# An antibody Fv against an FeS cluster biogenesis domain-containing protein

The target is an FeS cluster biogenesis domain-containing protein from Actinomycetota.

Target sequence: MLTLTPSAVEAVDALLHSPAVPDDAGLRIATAGESQLSVEIVPEPAPGDQVIEDGGARVFVDPEAAPMLDDVQLEARAQGDQIAFGLRPRFGGNGSGG

Starting Fv, numbered sequentially along each chain: VH: QVQLQQSGAELARPGASVKLSCKATGYTFTDYYIQWVKQRPGQGMEWIGAIDPGMGWTRYTQKFKGKATLTADKSSSTAFMQLRSLASEDSAVYYCARSPSWHTLGSFDYWGQGTTLTVSS VL: QAVVTQESALTTSPGETVTLTCRSSTGEDWIGVTYNWVQEKPDHLFTGLIGGTTNRIPGVPARFSGSLIGDKAALTITGAQTEDEAIYFCALHLVLFNVFGGGTKLTVL

Backbone model:
Amino acid sequence: MLTLTPSAVEAVDALLHSPAVPDDAGLRIATAGESQLSVEIVPEPAPGDQVIEDGGARVFVDPEAAPMLDDVQLEARAQGDQIAFGLRPRFGGNGSGG
Amino acid sequence: QVQLQQSGAELARPGASVKLSCKATGYTFTDYYIQWVKQRPGQGMEWIGAIDPGMGWTRYTQKFKGKATLTADKSSSTAFMQLRSLASEDSAVYYCARSPSWHTLGSFDYWGQGTTLTVSS
Amino acid sequence: QAVVTQESALTTSPGETVTLTCRSSTGEDWIGVTYNWVQEKPDHLFTGLIGGTTNRIPGVPARFSGSLIGDKAALTITGAQTEDEAIYFCALHLVLFNVFGGGTKLTVL
């Protein structure tokens, strides 16, 4: 199951609490092609979406994308006035990561 | 057939405001985002922002926050962009464009014909 | 801030296959980065070609295809035609924003 780094929690929280964003909105991750993921702010989850909440962050994962997101973390970086998201490996339950 | 019909050319003085329109026909207006793009000769194209006409939800590139205001009127199926505090760098052709049926900002399927704005002293 | 780079000009001939490329300053491990392709013909006639990096917009001729090759997006025209002479813009999509490249002038001789 996808987890969020502190940077992702902070970024998603900020995006969802921007002016004019609906209260139930979330960051939705879906397939955009054979090996790509799309990331969009949506007003509500789609039927069958996995819902992940962490602090003020809300992330929806399309069922087709969910297998691609096992054992990874969502991270965020600011690029000027833009926010970009990436995936990084999560060490398993017996790993030495931190 | 999907069509975006933009308002006619505008001539304005520095410091004024203008309101450009984009009338949508041939589809359900509230099911698609309307995006706005600025094109200056030799300067390429700049994405201004987008509006969800159903919810009124808007987004802007930082450069255009405070410069542009996007609105939509559901009853007339028309999107609007107001530009305030006009300066010479606002002289450009402005386009509206539609996002495809999945409500993403990452696509531009149909475009308006453009509205030329000239700001002269 | 993100920068999108395209070839300034390319020349091809009718029947040839030509590939236009688009690179952004985003990292290879970023997600939600997709590329769109838009055609501008004379008198500001804009037409969408590709959305979501690979998805041909309905009504676009099958000779147009989009792909991701390494860190670049690509628009391939298989069997170019004289009416394909145009300016082609790549637009990078990030969650809240789009960023256009400078456009590629395609000449078909």

All structures and binding outcomes described here come from computation, not from measurement.

## CDR-H2, CDR-L1 and CDR-L3

The first design places methionine at VH Asp52, which has no steady target contact, and serine at VH Met55, which rests against target Pro22. Predicted affinity increases, and this becomes the running best. Met52 makes no steady contact either, Ser55 only grazes Pro22, and the VL Val33 backbone gains a hydrogen bond to target Gln36. These contacts do not clearly explain the gain.

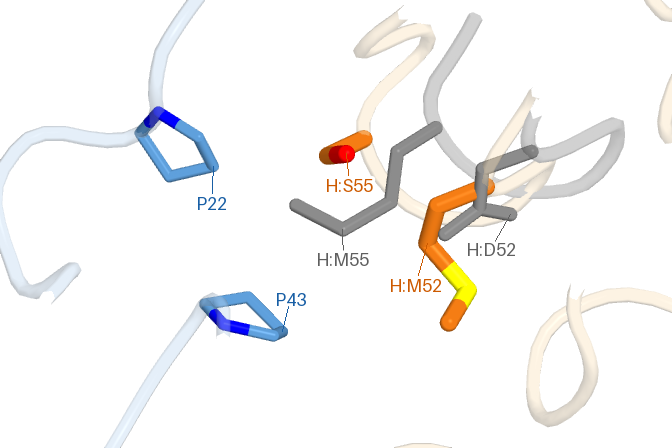
Methionine at VH 52 and serine at VH 55 near target Pro22 and Pro43, with old side chains gray, new ones orange and target residues blue. Dashes in these pictures mark polar contacts in a single prediction; a bond that most other predictions lack is treated as absent in the text.

Next, valine replaces VL Gly32, whose backbone hydrogen-bonds to that of target Leu37, and leucine replaces VL Val95, which contacts target Val39 and Phe85. The pair is predicted to weaken binding greatly, and no reliable complex emerges. Either added bulk could be responsible, since both sites lie close against target strands.

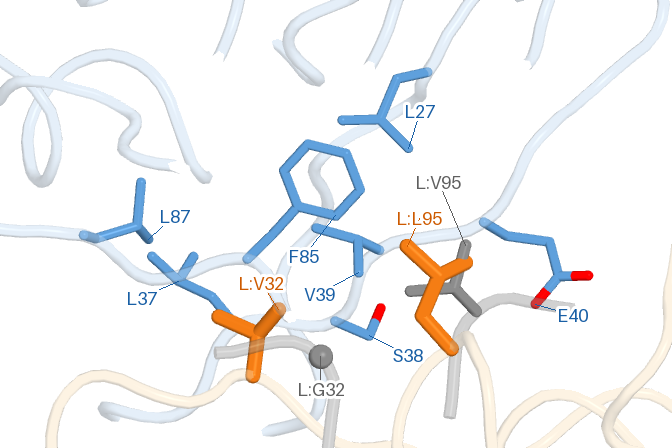
Valine at VL 32 and leucine at VL 95, with target Leu37, Val39 and Phe85.

Aspartate in place of VL Thr34, which lies against target Ser38, is predicted to be harmful. Asp34 holds no steady contact, and VL Val33 and VL Thr53 lose their hydrogen bonds to target Gln36. A carboxylate is costly to strip of water, and probably suits this uncharged patch poorly.

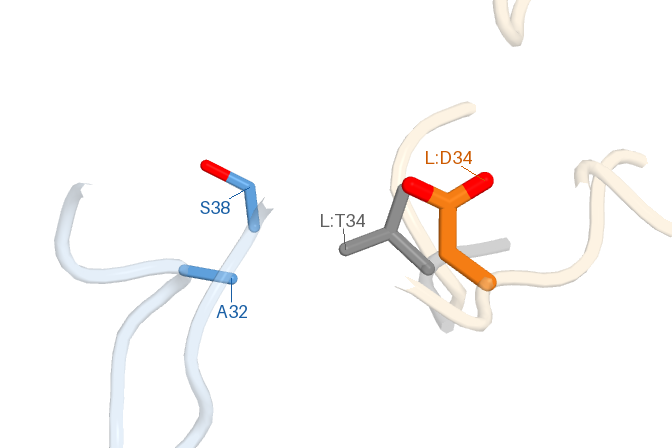
Aspartate at VL 34, with target Ala32 and Ser38.

VL Trp30 touches target Gln79 and Ala84. With glutamine in its place, predicted affinity increases, and the substitution is carried forward. Gln30 keeps only the Ala84 contact. VH Met52 now reaches target Pro22, while VL Asp29 loses its salt bridge to target Arg77. Neither the large ring nor that bridge appears essential, and a smaller polar residue may let the loop settle more easily.

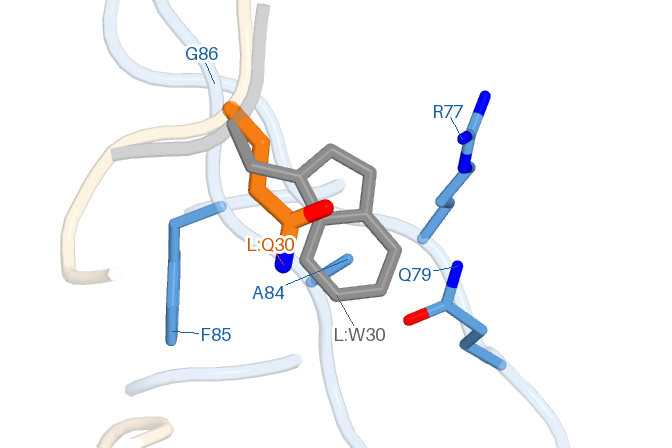
Glutamine at VL 30, with target Arg77, Gln79 and Ala84.

## Around target Glu40, Arg77 and Pro43

The following design has isoleucine in place of VH Leu105, whose backbone hydrogen-bonds to target Glu40. Predicted affinity is essentially unchanged, so the running best stands. Ile105 lies against target Ser38 and Glu40, apparently an even trade for the hydrogen bond.

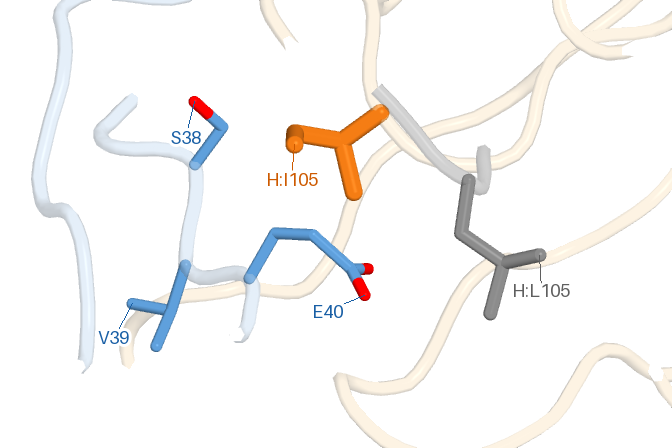
Isoleucine at VH 105 near target Ser38 and Glu40, with the old binder superimposed on the new pose.

Lysine then replaces VL Gln30, beside target Ala84, and leucine replaces VL Phe97, beside target Gln82. Predicted affinity decreases. Both contacts persist, but Lys30 brings a positive charge close to target Arg77. Target Glu40 gains a salt bridge with VH Arg59 while losing VH Leu105 and its packing with VL His93. Repulsion is a plausible cause, although the smaller residue at VL 97 may contribute.

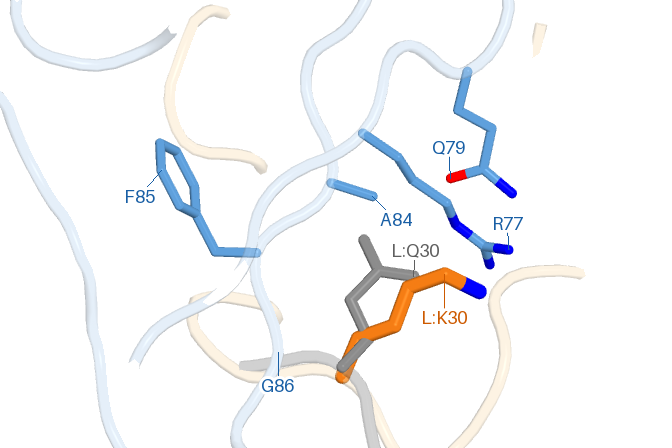
Lysine at VL 30, with target Arg77 and Ala84.

Another design combines tyrosine in place of VH Gly54, which has no steady contact, with serine in place of VL Thr54, which touches target Gly33. It is predicted to strengthen binding and becomes the running best. Tyr54 covers target Pro22 and Pro43, and aromatic rings often pair well with proline. Ser54 merely skims the target, but VL Gly52 and VL Leu68 gain backbone hydrogen bonds to target Gly33 and Glu34, respectively. VL Thr53 also meets Glu34, while VL Thr34 leaves target Ser38. Either substitution could supply the benefit.

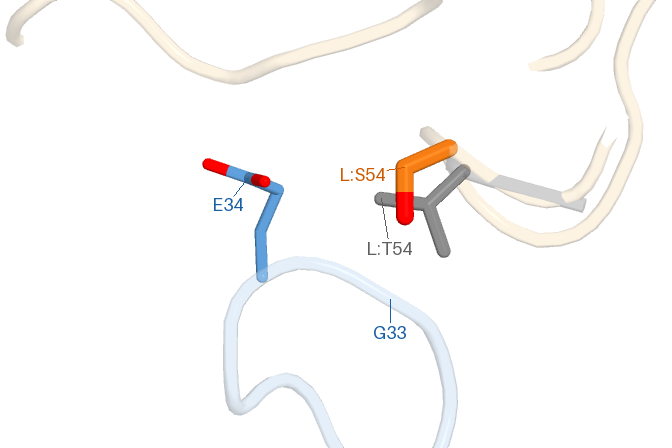
Serine at VL 54, with target Gly33 and Glu34.

## CDR-L1 and the heavy-chain loops

VL Ile31 sits among target Leu37, Val39, Phe85 and Leu87, and pairs its backbone with Phe85. Phenylalanine replaces it, while asparagine replaces VL Gly32, the backbone partner of target Leu37. Predicted affinity decreases sharply. Phe31 extends to target Leu74 and Gly86, and Asn32 touches Val39, but both backbone bonds disappear, as do the recently gained contacts at target Gly33 and Glu34. New VH contacts with target Glu40 do not compensate. Backbone pairing seems to matter more here than extra hydrophobic surface.

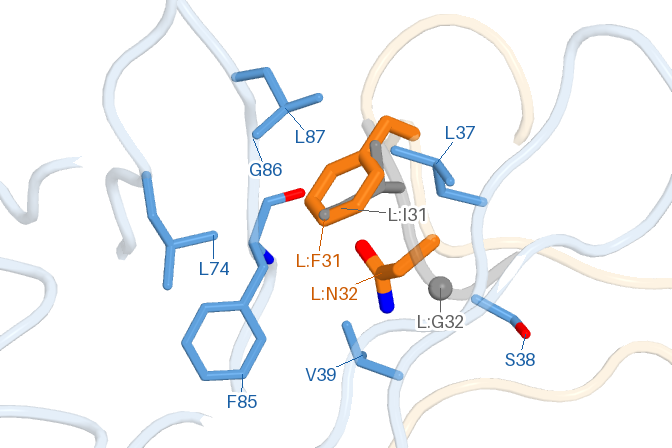
Phenylalanine at VL 31 and asparagine at VL 32, with target Leu37, Val39, Leu74 and Phe85.

The next design has phenylalanine in place of VH Tyr33, which hydrogen-bonds to the backbone of target Ile41, and alanine in place of VL Gly32, paired with target Leu37. It is predicted to be very harmful, and the complex cannot be placed with confidence. Phenylalanine lacks the bonding hydroxyl, but the recurring losses suggest that even a methyl group may be too much at VL 32.

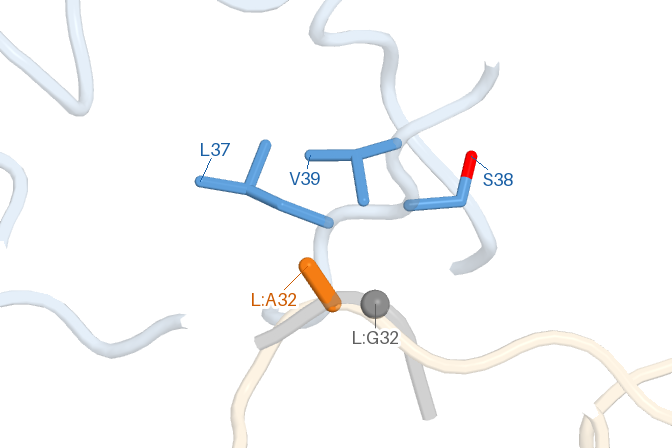
Alanine at VL 32, with target Leu37, Ser38 and Val39.

Aspartate in place of VH Gly106, which grazes target Glu40, accompanies proline in place of VL Gly32 opposite target Leu37. Predicted affinity falls steeply, leaving no dependable pose. Proline restricts the backbone and has no amide hydrogen to donate, while Asp106 could repel Glu40.

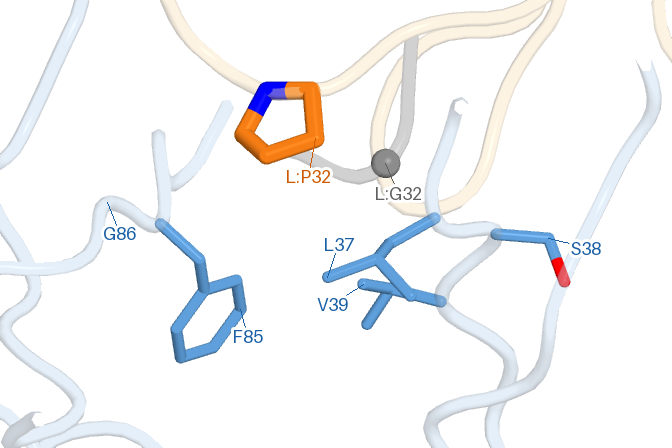
Proline at VL 32 near target Leu37 and Val39, with the variant superimposed on the earlier design's pose.

Methionine then replaces VH Gly56, in slight contact with target Ala20, and tyrosine replaces VL Gly32 at its bond to target Leu37. This is predicted to weaken binding severely. The pose is too uncertain to interpret, though crowding at VL 32 would fit the earlier results.

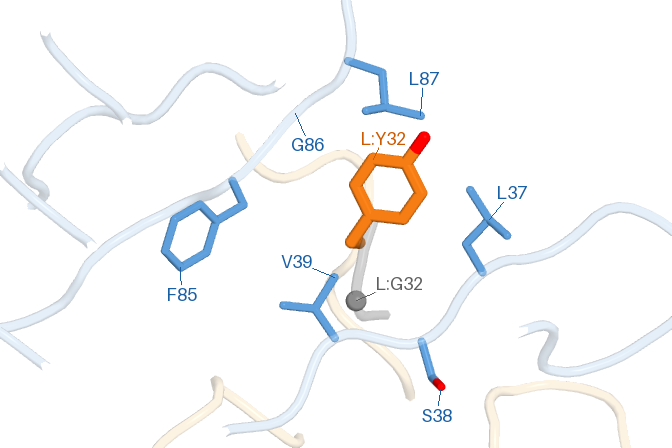
Tyrosine at VL 32, with target Leu37, Val39 and Phe85.

A further design puts isoleucine in place of VH Ser101, which lacks steady contact, and leucine in place of VL Thr34, now only brushing target Ala32 and Gln36. The combination is predicted to be helpful and becomes the running best. Ile101 meets target Pro43, and Leu34 lies across target Ala32, Gln36 and Ser38. VH Trp102 and VH Thr104 gain contacts with target Glu44 and Glu40, respectively, although VH Leu105 loses its hydrogen bond. Both substitutions plausibly fill gaps with nonpolar surface, consistent with aspartate's poor showing at VL 34.

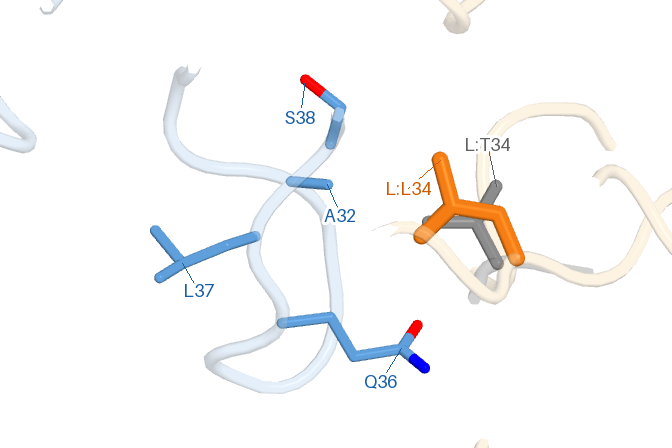
Leucine at VL 34, with target Ala32, Gln36 and Ser38.

Phenylalanine next replaces both VH Tyr54, over target Pro22 and Pro43, and VL Gly32, bonded to target Leu37. Predicted affinity decreases greatly, despite new VH contacts with target Glu40 and Val42. Phe54 retains both prolines. Phe32, however, loses the backbone bond and enters the hydrophobic site of VL Ile31, which lets go of target Val39 and Phe85, including its own backbone pairing. This displacement is the likelier cause.

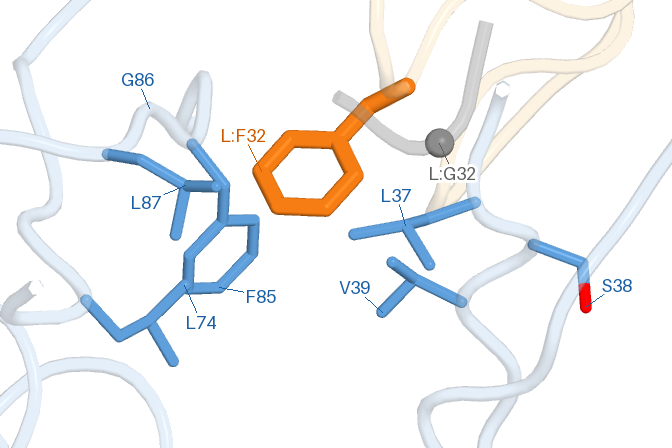
Phenylalanine at VL 32, with target Leu37, Val39, Phe85 and Leu87.

## CDR-L3 and the VH contacts near target Ile41

Glycine in place of VH Thr104, which touches target Glu40, is combined with leucine in place of VL Val95, against target Val39 and Phe85. The pair is predicted to be harmless but no better, and is not kept. Gly104 makes no steady contact, while Leu95 shifts to target Leu27 and Glu40. VL Leu96 gains target Ile83, and VL His93 loses its packing against Glu40. Tolerance of Leu95 here points to VL Val32 as the problem in the second design.

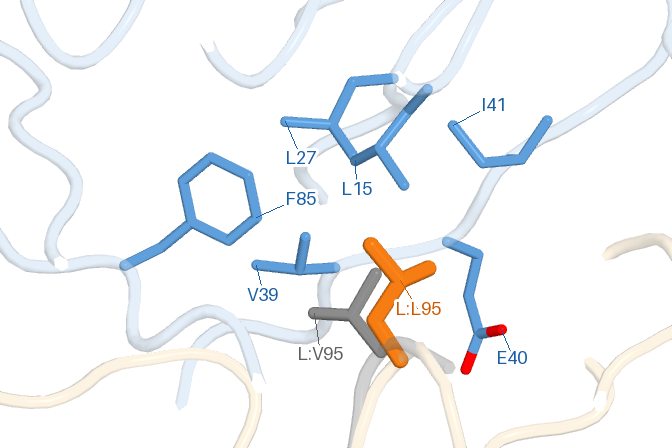
Leucine at VL 95, with target Leu27, Val39, Glu40 and Phe85.

VH Tyr33 hydrogen-bonds to the backbone of target Ile41. Glutamate in its place leaves predicted affinity about the same. Glu33 has no steady contact, and VH Met52 slips off target Pro22. The hydrogen bond thus seems dispensable, which further implicates VL Ala32 in the earlier design carrying VH Phe33.

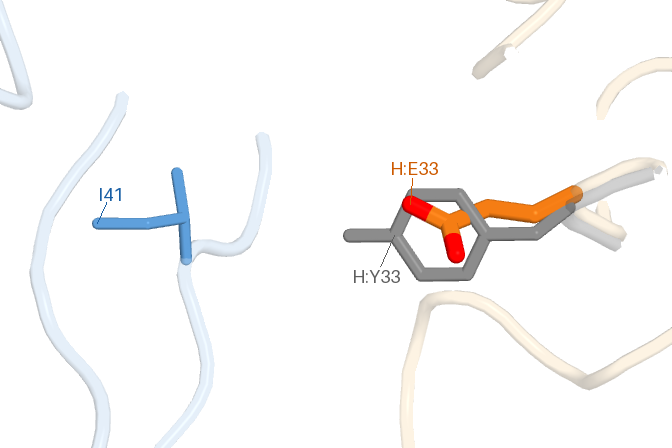
Glutamate at VH 33, with target Ile41.

Lysine in place of VL Leu96, which contacts target Leu15, is predicted neither to strengthen nor to weaken binding appreciably. Lys96 keeps that contact and hydrogen-bonds to the backbone of target Asp81, which also gains a salt bridge with VH Lys65. The cost of desolvating these charges may cancel the benefit.

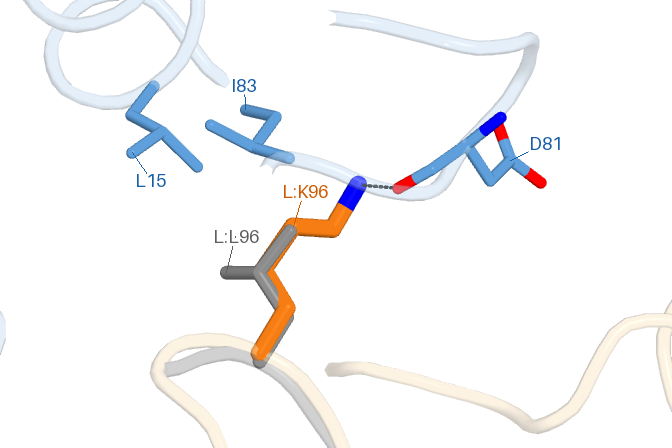
Lysine at VL 96, with target Leu15 and Asp81.

Phenylalanine replaces VH Met52, which by now touches target Pro22 and Pro43. Predicted affinity scarcely moves, and the running best is retained. Phe52 contacts only Pro43, while VH Tyr54 loses Pro22, VH Trp102 loses Pro43 and VL Ser54 loses target Glu34. The ring appears to rearrange the packing without improving it.

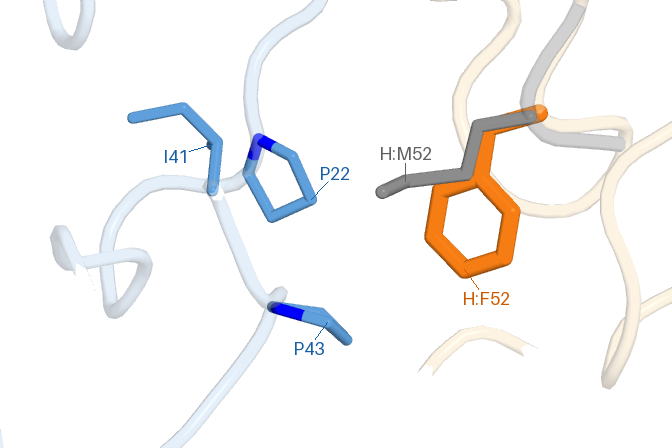
Phenylalanine at VH 52, with target Pro22, Ile41 and Pro43.

## The interface as a whole

The overall best is the twelfth design, carrying VH Met52, Tyr54, Ser55 and Ile101 with VL Gln30, Leu34 and Ser54. Its interface is confidently modelled, and its predicted affinity is far above that of the starting Fv.

Final Fv: VH: QVQLQQSGAELARPGASVKLSCKATGYTFTDYYIQWVKQRPGQGMEWIGAIMPYSGWTRYTQKFKGKATLTADKSSSTAFMQLRSLASEDSAVYYCARSPIWHTLGSFDYWGQGTTLTVSS VL: QAVVTQESALTTSPGETVTLTCRSSTGEDQIGVLYNWVQEKPDHLFTGLIGGTSNRIPGVPARFSGSLIGDKAALTITGAQTEDEAIYFCALHLVLFNVFGGGTKLTVL

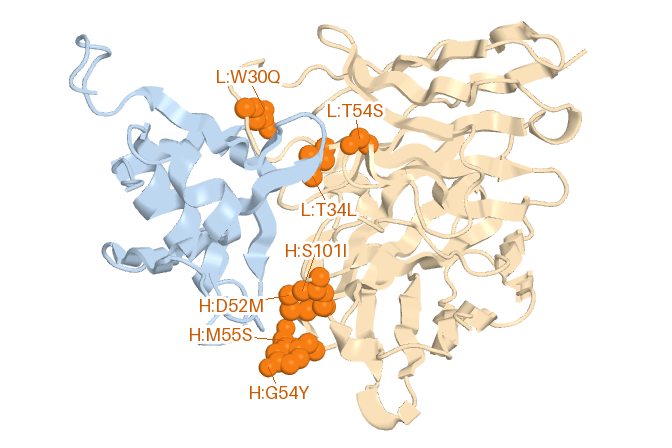
The final complex, with the target pale blue, the binder pale orange and side chains that differ from the start as orange spheres.

The predictions favor, above all, a CDR-L1 that pairs its backbone with target Leu37 and Phe85. This calls for glycine at VL 32, beside an isoleucine at VL 31 that fills the hydrophobic site between the strands. Every design replacing that glycine suffers a large predicted loss, although each also carries another substitution.

Around this anchor, they favor nonpolar cover for target Pro22 and Pro43, supplied by methionine at VH 52, an aromatic ring at VH 54 and isoleucine at VH 101. VH Trp57, never varied, lies alongside on target Ala20, Val21 and Ile41. Leucine suits VL 34, glutamine suits VL 30, and serine is accommodated at VH 55 and VL 54. VH 33, 104 and 105 and VL 95 and 96 tolerate some change without predicted gain.

The features to avoid are any side chain at VL 32, negative charge at VL 34 and, more tentatively, positive charge at VL 30 near target Arg77. No design that adds a salt bridge improves predicted affinity, so close nonpolar fit and intact backbone pairing appear to be the better priorities.